# An antibody Fv against a fungal DRBM domain

The starting design is an antibody Fv that sits across the helices of a DRBM domain-containing protein from Agaricomycetes.

Target: MSQPSGYKMELNNYLQIRFRSTASLSWVYERVGPDHALQWTAIAYINNIEYGRGTNSQKGAAAEIAAYQTLVALSTSTS

Starting design: VH: EVKLEESGAELVRPGASVTLSCAASGYTSTNYVVHWVKQPPVGGLEWIGTLFANLGFSAYNQNFKGRATLTADKSSSTAYMELRSLTSEDSAVYYCTRVELFRDSSGYYPSLIYWGQGTSVTVSS VL: DIQMTQSPSSLSASLGGKVTITCQSSQDIGSSVGWYQHKPGKGPRLLIHYTSRLLPDIPSRFSGSGSGRDYSFSISNLEPEDTATYYCLQNYNETPTFGAGTKLELK

Modelled complex:
């Protein structure tokens, strides 16, 4: 099943449009689990505060989950 | 108190389109994230797509891509879903739900607190 | 996609009693599970989110627990108004998914 979510791209776009910079955004990627069941955890930080986190067997999918959560946080916290 | 009010029941023919609405009230922010979900008569709930209203961005389940369009009118705090090329398989109850954020000492966590009452769509030949 | 396997599919219980419903996810979902009450003609009502956190105005006789892939939901001191269908939902990733539901009836 293909799902080109683009949440990481939309997160960058949102920050560029709203703040004219993505400097507030930083990423941490961690490998977890045994080799035969390796998982990736992606963590997105806005000004050093965790906004999103995702775990998946695919690094890109983990990042998409983290970006999704970050976009939700940014969308609902702005008035 | 926040409420989501969905549009009324629809009886339509195969091949037609329908536009469902989800109006939020009691909420002052126009910045929200809305999921649309299908509940068929038999079977589990199925995610259709997600609207990020303040970003002008929508994401879709591939099963509905090309047939569904999610939009919003920020001035009326109303989200819309257009579903095209309807078949009998589209007969279902359709819900909207808003993603809300809660915060405590462990950080932010999203939650689907507010749900519409559902819109019944019946596609009959 | 993340599957949510909910059991049992139905329960019959006495007023004042206790019931427990379980959900198992197909992967670790970081405690991002909600429990919903659904009555005919109404939208789902969120009772508990993030595994064990009650929403405001939800009585403490509702409870939830679990971690990783295994989650439980319990209702104690059953009351007539608890007759409903109950669902677990994962809201961990961008594609929320539900358990098949548990229909609860009181004698």
């Amino acid at each position: 099943m293909s799902q080109p979510s683009g949440y990481k791209m939309e997160l960058n776009n949102y920050l560029q449009i709203r703040f004219r910079s993505t400097a507030s955004l930083s990423w941490v990627y961690e490998r977890v689990g045994p080799d035969h069941a390796l998982q990736w955890t992606a963590i997105a930080y806005i000004n050093n505060i965790e906004y999103g986190r995702g775990t998946n067997s695919q690094k890109g999918a983990a990042a998409e989950i983290a970006a999704y959560q970050t976009l939700v946080a940014l969308s609902t916290s702005t008035s | 108190e926040v409420k989501l009010e969905e549009s009324g029941a629809e009886l339509v023919r195969p091949g037609a389109s329908v536009t469902l609405s989800c109006a939020a009230s009691g909420y002052t922010s126009t910045n929200y994230v809305v999921h649309w979900v299908k509940q068929p008569p038999v079977g589990g709930l199925e995610w259709i797509g997600t609207l990020f209203a303040n970003l002008g961005f929508s994401a879709y389940n591939q099963n509905f891509k090309g047939r569904a369009t999610l939009t919003a009118d920020k001035s009326s705090s109303t989200a819309y879903m257009e579903l095209r090329s309807l078949t009998s398989e589209d007969s279902a109850v359709y819900y909207c739900t808003r993603v809300e954020l809660f915060r405590d000492s462990s950080g932010y966590y999203p939650s689907l607190i507010y749900w519409g009452q559902g819109t019944s769509v019946t596609v009959s030949s | 996609d993340i599957q949510m396997t909910q059991s049992p599919s139905s329960l019959s219980a006495s007023l004042g009693g206790k019931v427990t419903i379980t959900c198992q996810s197909s992967q670790d979902i970081g405690s991002s599970v909600g429990w919903y009450q659904h009555k005919p003609g109404k939208g789902p009502r969120l009772l508990i989110h993030y595994t064990s956190r009650l929403l405001p105005d939800i009585p403490s006789r509702f409870s939830g627990s679990g971690s990783g892939r295994d989650y439980s939901f319990s209702i104690s001191n059953l009351e007539p108004e608890d007759t409903a269908t109950y669902y677990c939902l994962q809201n961990y990733n961008e594609t929320p998914t539900f358990g098949a539901g548990t229909k609860l009836e009181l004698k």

Heavy- and light-chain residues carry the prefixes H: and L:, target residues have none, and numbering is sequential along each chain. All structures and binding outcomes here are computed rather than measured.

In CDR-H2, H:F52, H:L55 and H:F57 together cover Y7, E10, Y14, Y68, L71 and V72. CDR-H3 rests on V72 and A73, H:H35 hydrogen-bonds to Y68, and CDR-L3 reaches S5, Y7, T55, I65, Y68 and Q69. Each mutant is built from and compared with the best design so far, called the reference.

## CDR-H1 and the target's C-terminal helix

The first mutant combines H:V33→I in CDR-H1 with H:L101→V in CDR-H3. The valine grazes V72, S75 and T76, while the leucine lies against V72 and A73. Predicted binding is essentially unchanged, so neither change is kept. H:I33 now packs against V72 and S75, and H:V101 against V72 and T76. H:Y108 and H:P110 gain contacts as H:V99 loses V72, suggesting that packing is merely redistributed.

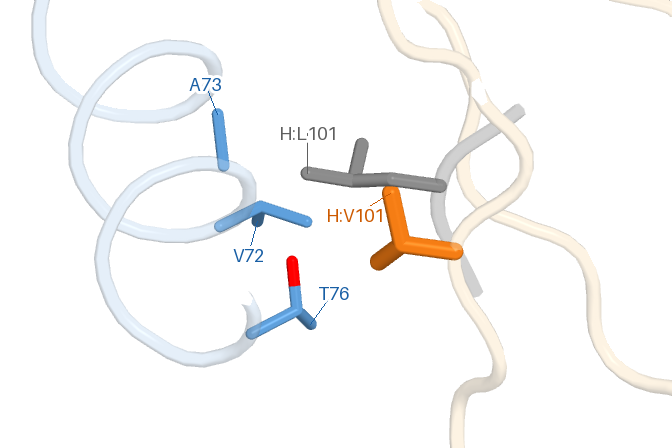
H:L101→V beside V72, A73 and T76, with the old side chain gray, the new one orange and target residues blue. Here and below, any dashes link polar atoms that lie close in one sampled model; the discussion ignores those that don't recur across predictions.

Next, H:S29→Q replaces a serine that brushes T78, and H:V33→W replaces the same lightly touching valine. Predicted binding is much weaker, with no reliable pose to inspect. Tryptophan may be too bulky beside the helix, although the glutamine could contribute.

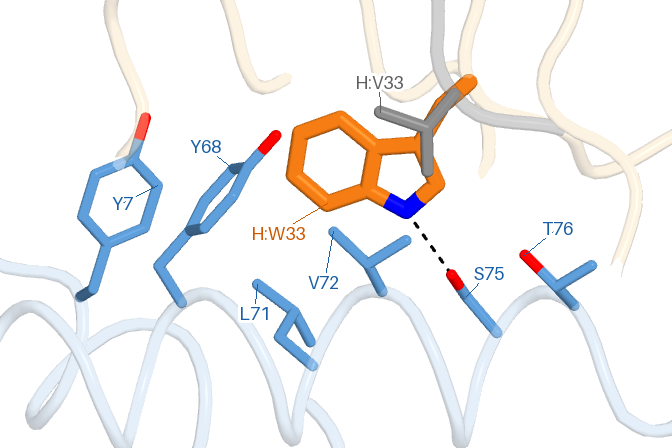
H:V33→W with Y68, L71, V72 and S75.

H:N31→T alters a residue that only skims S75, T76 and T78. The modelled interface holds level, and the reference stands. Threonine packs against T76 and hydrogen-bonds to it, but a bond at this edge may do little more than replace one to water.

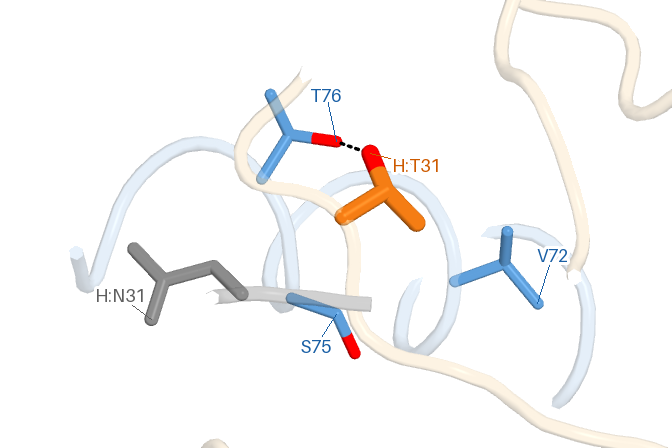
H:N31→T near S75 and T76, with the old binder laid onto the new pose.

The same asparagine changes in H:N31→D, joined by H:L112→M in CDR-H3 and L:S32→I in CDR-L1, where neither old residue has a steady target contact. Predicted affinity is higher, and this mutant becomes the reference. The aspartate only grazes S75 through S77, and the other new residues still make no steady contact. However, L:N91 now packs against and hydrogen-bonds to Y68, while H:V99 loses V72. The benefit may be indirect, and no single change can be credited.

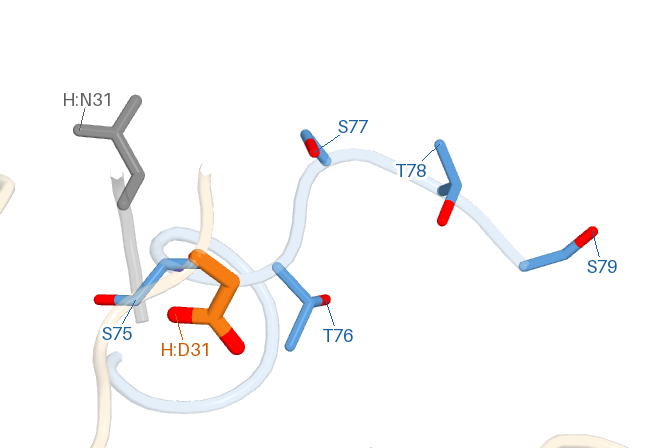
H:N31→D beside the stretch from S75 to S79.

## The surface around Y7 and Y68

H:V33→T is paired with H:F57→R. The valine now just reaches S75, whereas the phenylalanine lies against Y7 and E10. The modelled interface deteriorates sharply, leaving no dependable pose. Arginine might seem a good partner for E10, but it gives up a ring that packs against Y7. That loss, or the added polarity at H:33, could be responsible.

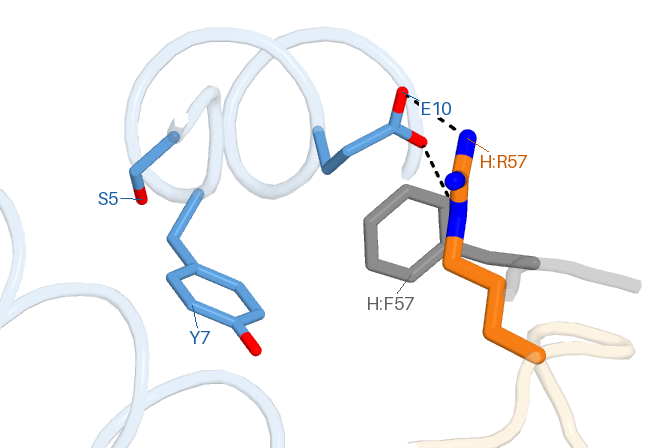
H:F57→R with S5, Y7 and E10.

H:V33→F changes that valine near S75 on its own. Predicted affinity is far lower, and the complex cannot be modelled with confidence. Together with the tryptophan and isoleucine mutants, this suggests room for a small branched side chain but not an aromatic ring.

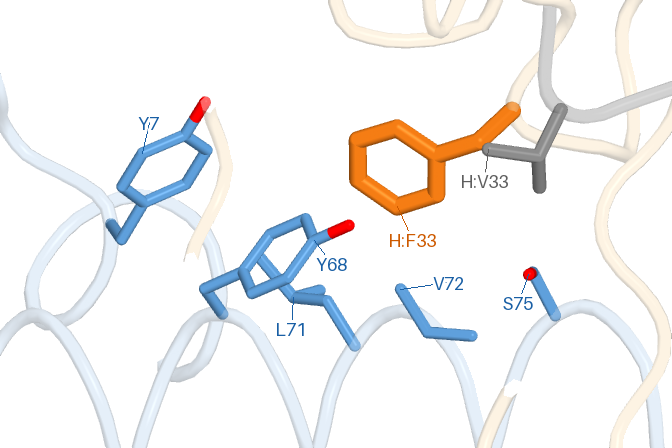
H:V33→F with Y68, L71, V72 and S75.

In CDR-L3, L:Y92→L accompanies L:E94→A. The tyrosine packs against I65 and hydrogen-bonds to the T55 backbone, and its own backbone bonds to Q69. The glutamate touches Y7 and Y68, close to the like charge of E64. Predicted binding stays about the same, and the pair is set aside. In a shifted pose, leucine keeps I65 but loses the hydrogen bonds, while alanine keeps both tyrosines and adds a backbone bond to Y7. Relief of charge repulsion may offset the losses.

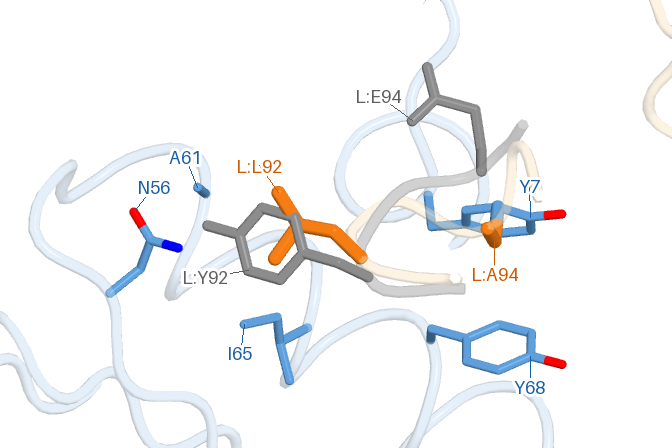
L:Y92→L and L:E94→A with Y7, I65 and Y68, the old binder laid onto the new pose.

Another mutant combines H:D31→E, H:T50→N and H:F52→Y. The aspartate skims S75 through S77, the threonine grazes Y7, and the phenylalanine nestles among Y7, Y68, L71 and V72. Predicted binding is much weaker, and no credible pose emerges. Burying a hydroxyl in this largely nonpolar patch is a plausible cost, though the other changes may share the blame.

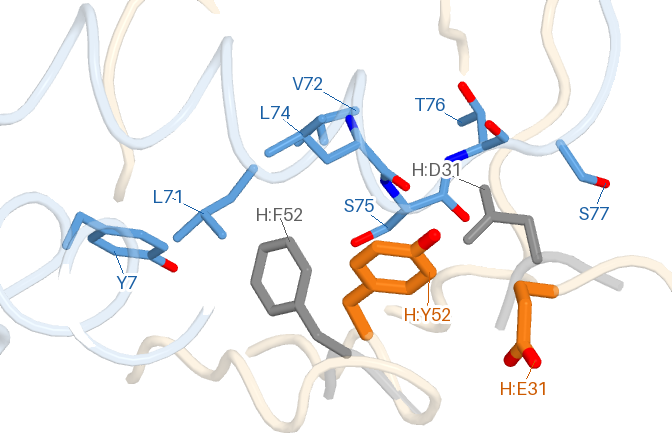
H:F52→Y and H:D31→E near Y7, L71, V72 and S75, with the mutant laid onto the reference pose.

## The CDR-L1 and heavy-chain loops

L:V33→L alters a CDR-L1 residue with no steady target contact. The modelled interface improves, making this the new reference. Leucine makes no steady contact either, though H:F52 gains packing against S75. A change in packing within the Fv is conceivable, but the contacts do not establish a cause.

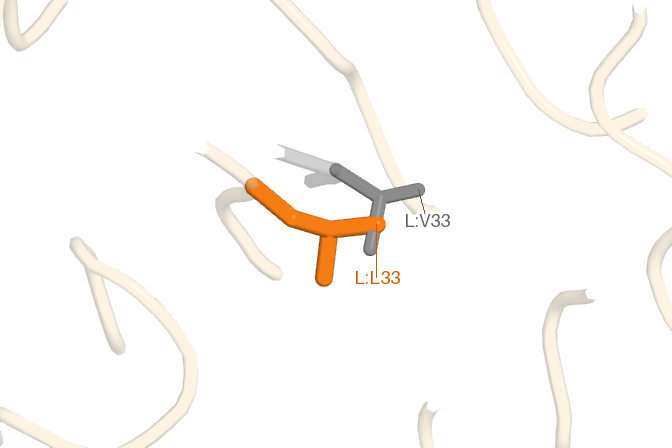
L:V33→L, with no target residue close enough to draw.

H:D31→V, H:F57→L and H:P110→L come together. The aspartate lightly touches S75 through S77, the phenylalanine covers Y7 and E10, and the CDR-H3 proline grazes V72. Predicted affinity falls steeply, with no trustworthy pose. Losing the ring at H:57 is again a suspect, but so are the removal of a polar edge residue and of a proline that may stiffen its loop.

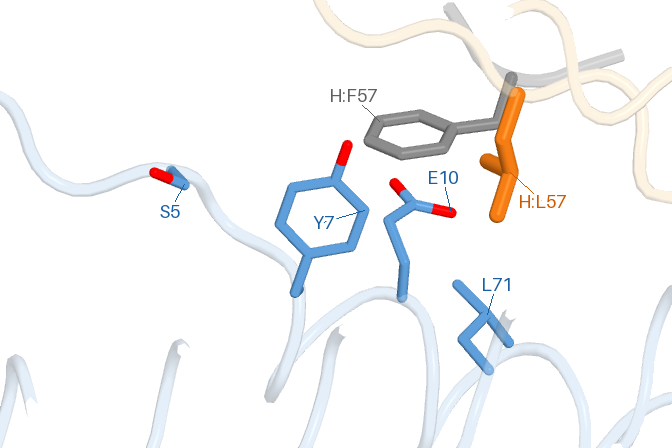
H:F57→L near Y7 and E10, with the mutant laid onto the reference pose.

H:T30→D in CDR-H1 and H:I113→V in CDR-H3 both replace residues lacking steady target contacts. Predicted binding is much stronger, and both changes enter the reference. Neither new residue engages the target. Instead, neighboring H:D31 hydrogen-bonds to Y14 and packs against Y14 and S75, while H:F52 loses S75. The pair may reposition CDR-H1 so that this aspartate bridges the helices, although their separate effects are unknown.

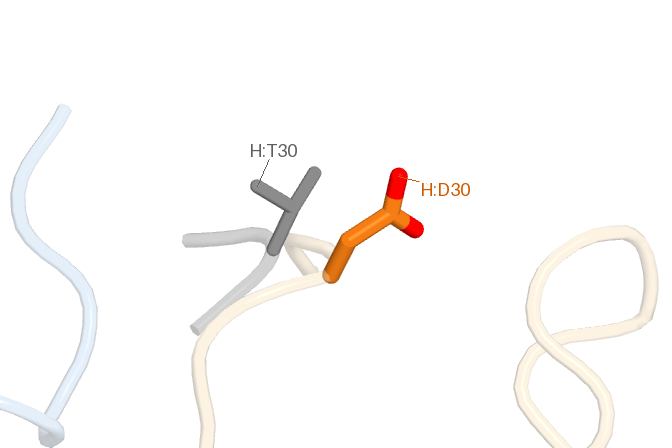
H:T30→D, with the old binder laid onto the new pose and no target residue close enough to draw.

## The rim around Y14 and S75

H:Y32→T replaces a tyrosine whose backbone hydrogen-bonds to the backbone of S75. Predicted affinity hardly moves, and tyrosine stays. Threonine preserves the bond, which probably explains the tolerance, even though packing of H:D31 against Y14 and of H:L55 against N13 is lost.

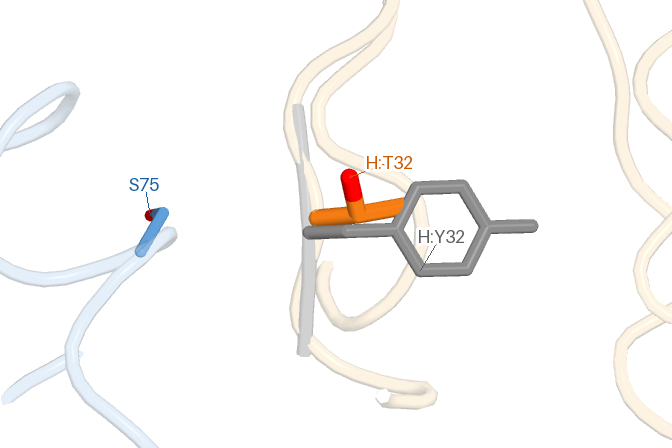
H:Y32→T beside S75.

H:S29→E is combined with H:P110→I. The serine has no steady contact, and the proline now packs against V72 and A73. The modelled interface deteriorates, so the reference is retained. Glutamate just reaches S77, and isoleucine keeps the proline's partners. Despite added packing by H:V33 and H:F52, H:Y108 loses a hydrogen bond to Y51 and H:D31 its packing against Y14. Replacing proline may reshape CDR-H3, though this mutant does not isolate that effect.

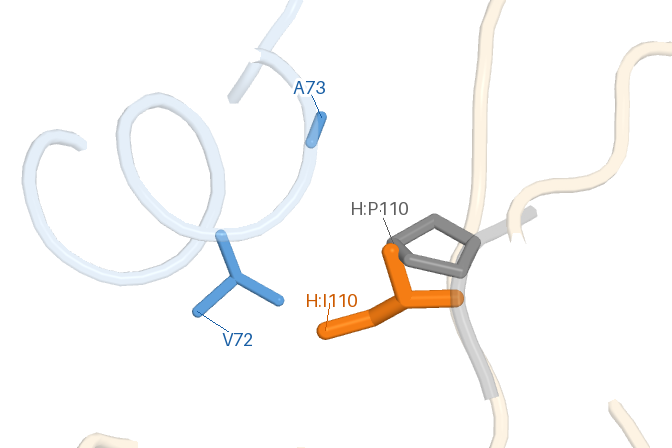
H:P110→I with V72 and A73.

H:S29→N, H:D31→L and L:Y92→F follow. The serine remains free of steady contacts, the aspartate engages Y14 and S75, and the tyrosine holds T55, I65 and Q69. Predicted binding is far weaker. The pose shifts, and neither asparagine nor leucine makes steady contact. Phenylalanine packs against N56, A61 and I65 without the tyrosine's hydrogen bonds, and the H:Y108 bond to Y51 also disappears. Since L:Y92 was replaced earlier without net cost, albeit alongside another change, losing the aspartate's hold on Y14 seems the likelier cause.

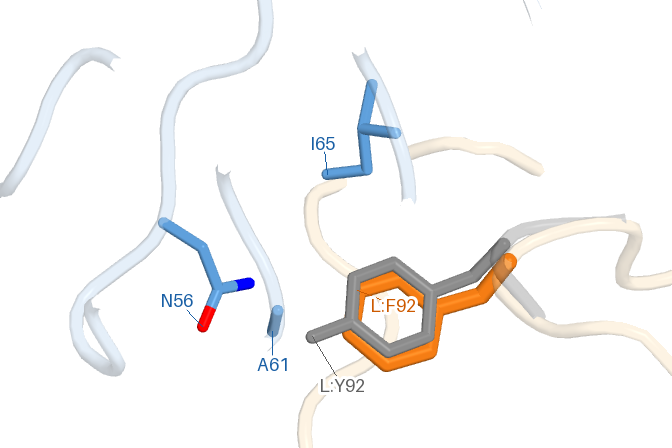
L:Y92→F with N56, A61 and I65, the old binder laid onto the new pose.

H:S29→D changes the same unengaged serine alone. Predicted binding is about equal, and serine is retained. Aspartate only brushes T78, suggesting that this position is too peripheral for its charge to matter much.

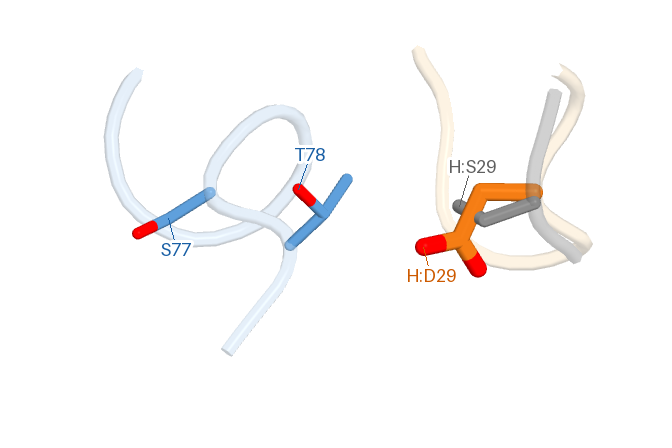
H:S29→D near S77 and T78.

## What the target asks of a binder

The best design carries H:T30→D, H:N31→D, H:L112→M, H:I113→V, L:S32→I and L:V33→L. Its predicted binding is much stronger than at the start, and its interface is modelled with confidence.

Final design: VH: EVKLEESGAELVRPGASVTLSCAASGYTSDDYVVHWVKQPPVGGLEWIGTLFANLGFSAYNQNFKGRATLTADKSSSTAYMELRSLTSEDSAVYYCTRVELFRDSSGYYPSMVYWGQGTSVTVSS VL: DIQMTQSPSSLSASLGGKVTITCQSSQDIGSILGWYQHKPGKGPRLLIHYTSRLLPDIPSRFSGSGSGRDYSFSISNLEPEDTATYYCLQNYNETPTFGAGTKLELK

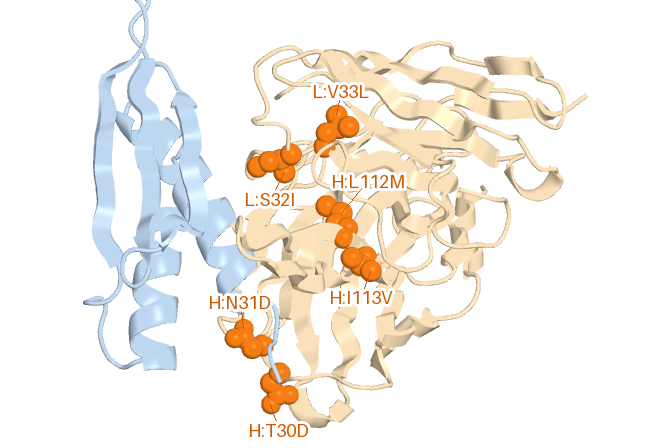
The final complex, with the target pale blue, the binder pale orange and side chains that differ from the start as orange spheres.

The predictions favor nonpolar cover for Y7, L71, V72 and A73, supplied by H:F52, H:L55 and H:F57 along with H:V99, H:L101 and H:P110. Around it they favor hydrogen-bonding partners: aspartate at H:31 for Y14, the H:32 backbone for S75, tyrosine at H:108 for Y51 and asparagine at L:91 for Y68. L:92 covers I65 with tyrosine, though leucine is tolerated when paired with L:E94→A.

The clearest thing to avoid is an aromatic ring at H:33, where a small branched side chain fits. Replacing H:F52, H:F57, H:P110 or H:D31 also looks risky, although that evidence comes only from combined changes. Residues outside the contact surface deserve attention too: of the retained changes, only H:D31 touches the target steadily, and the others presumably help, if at all, by positioning the loops.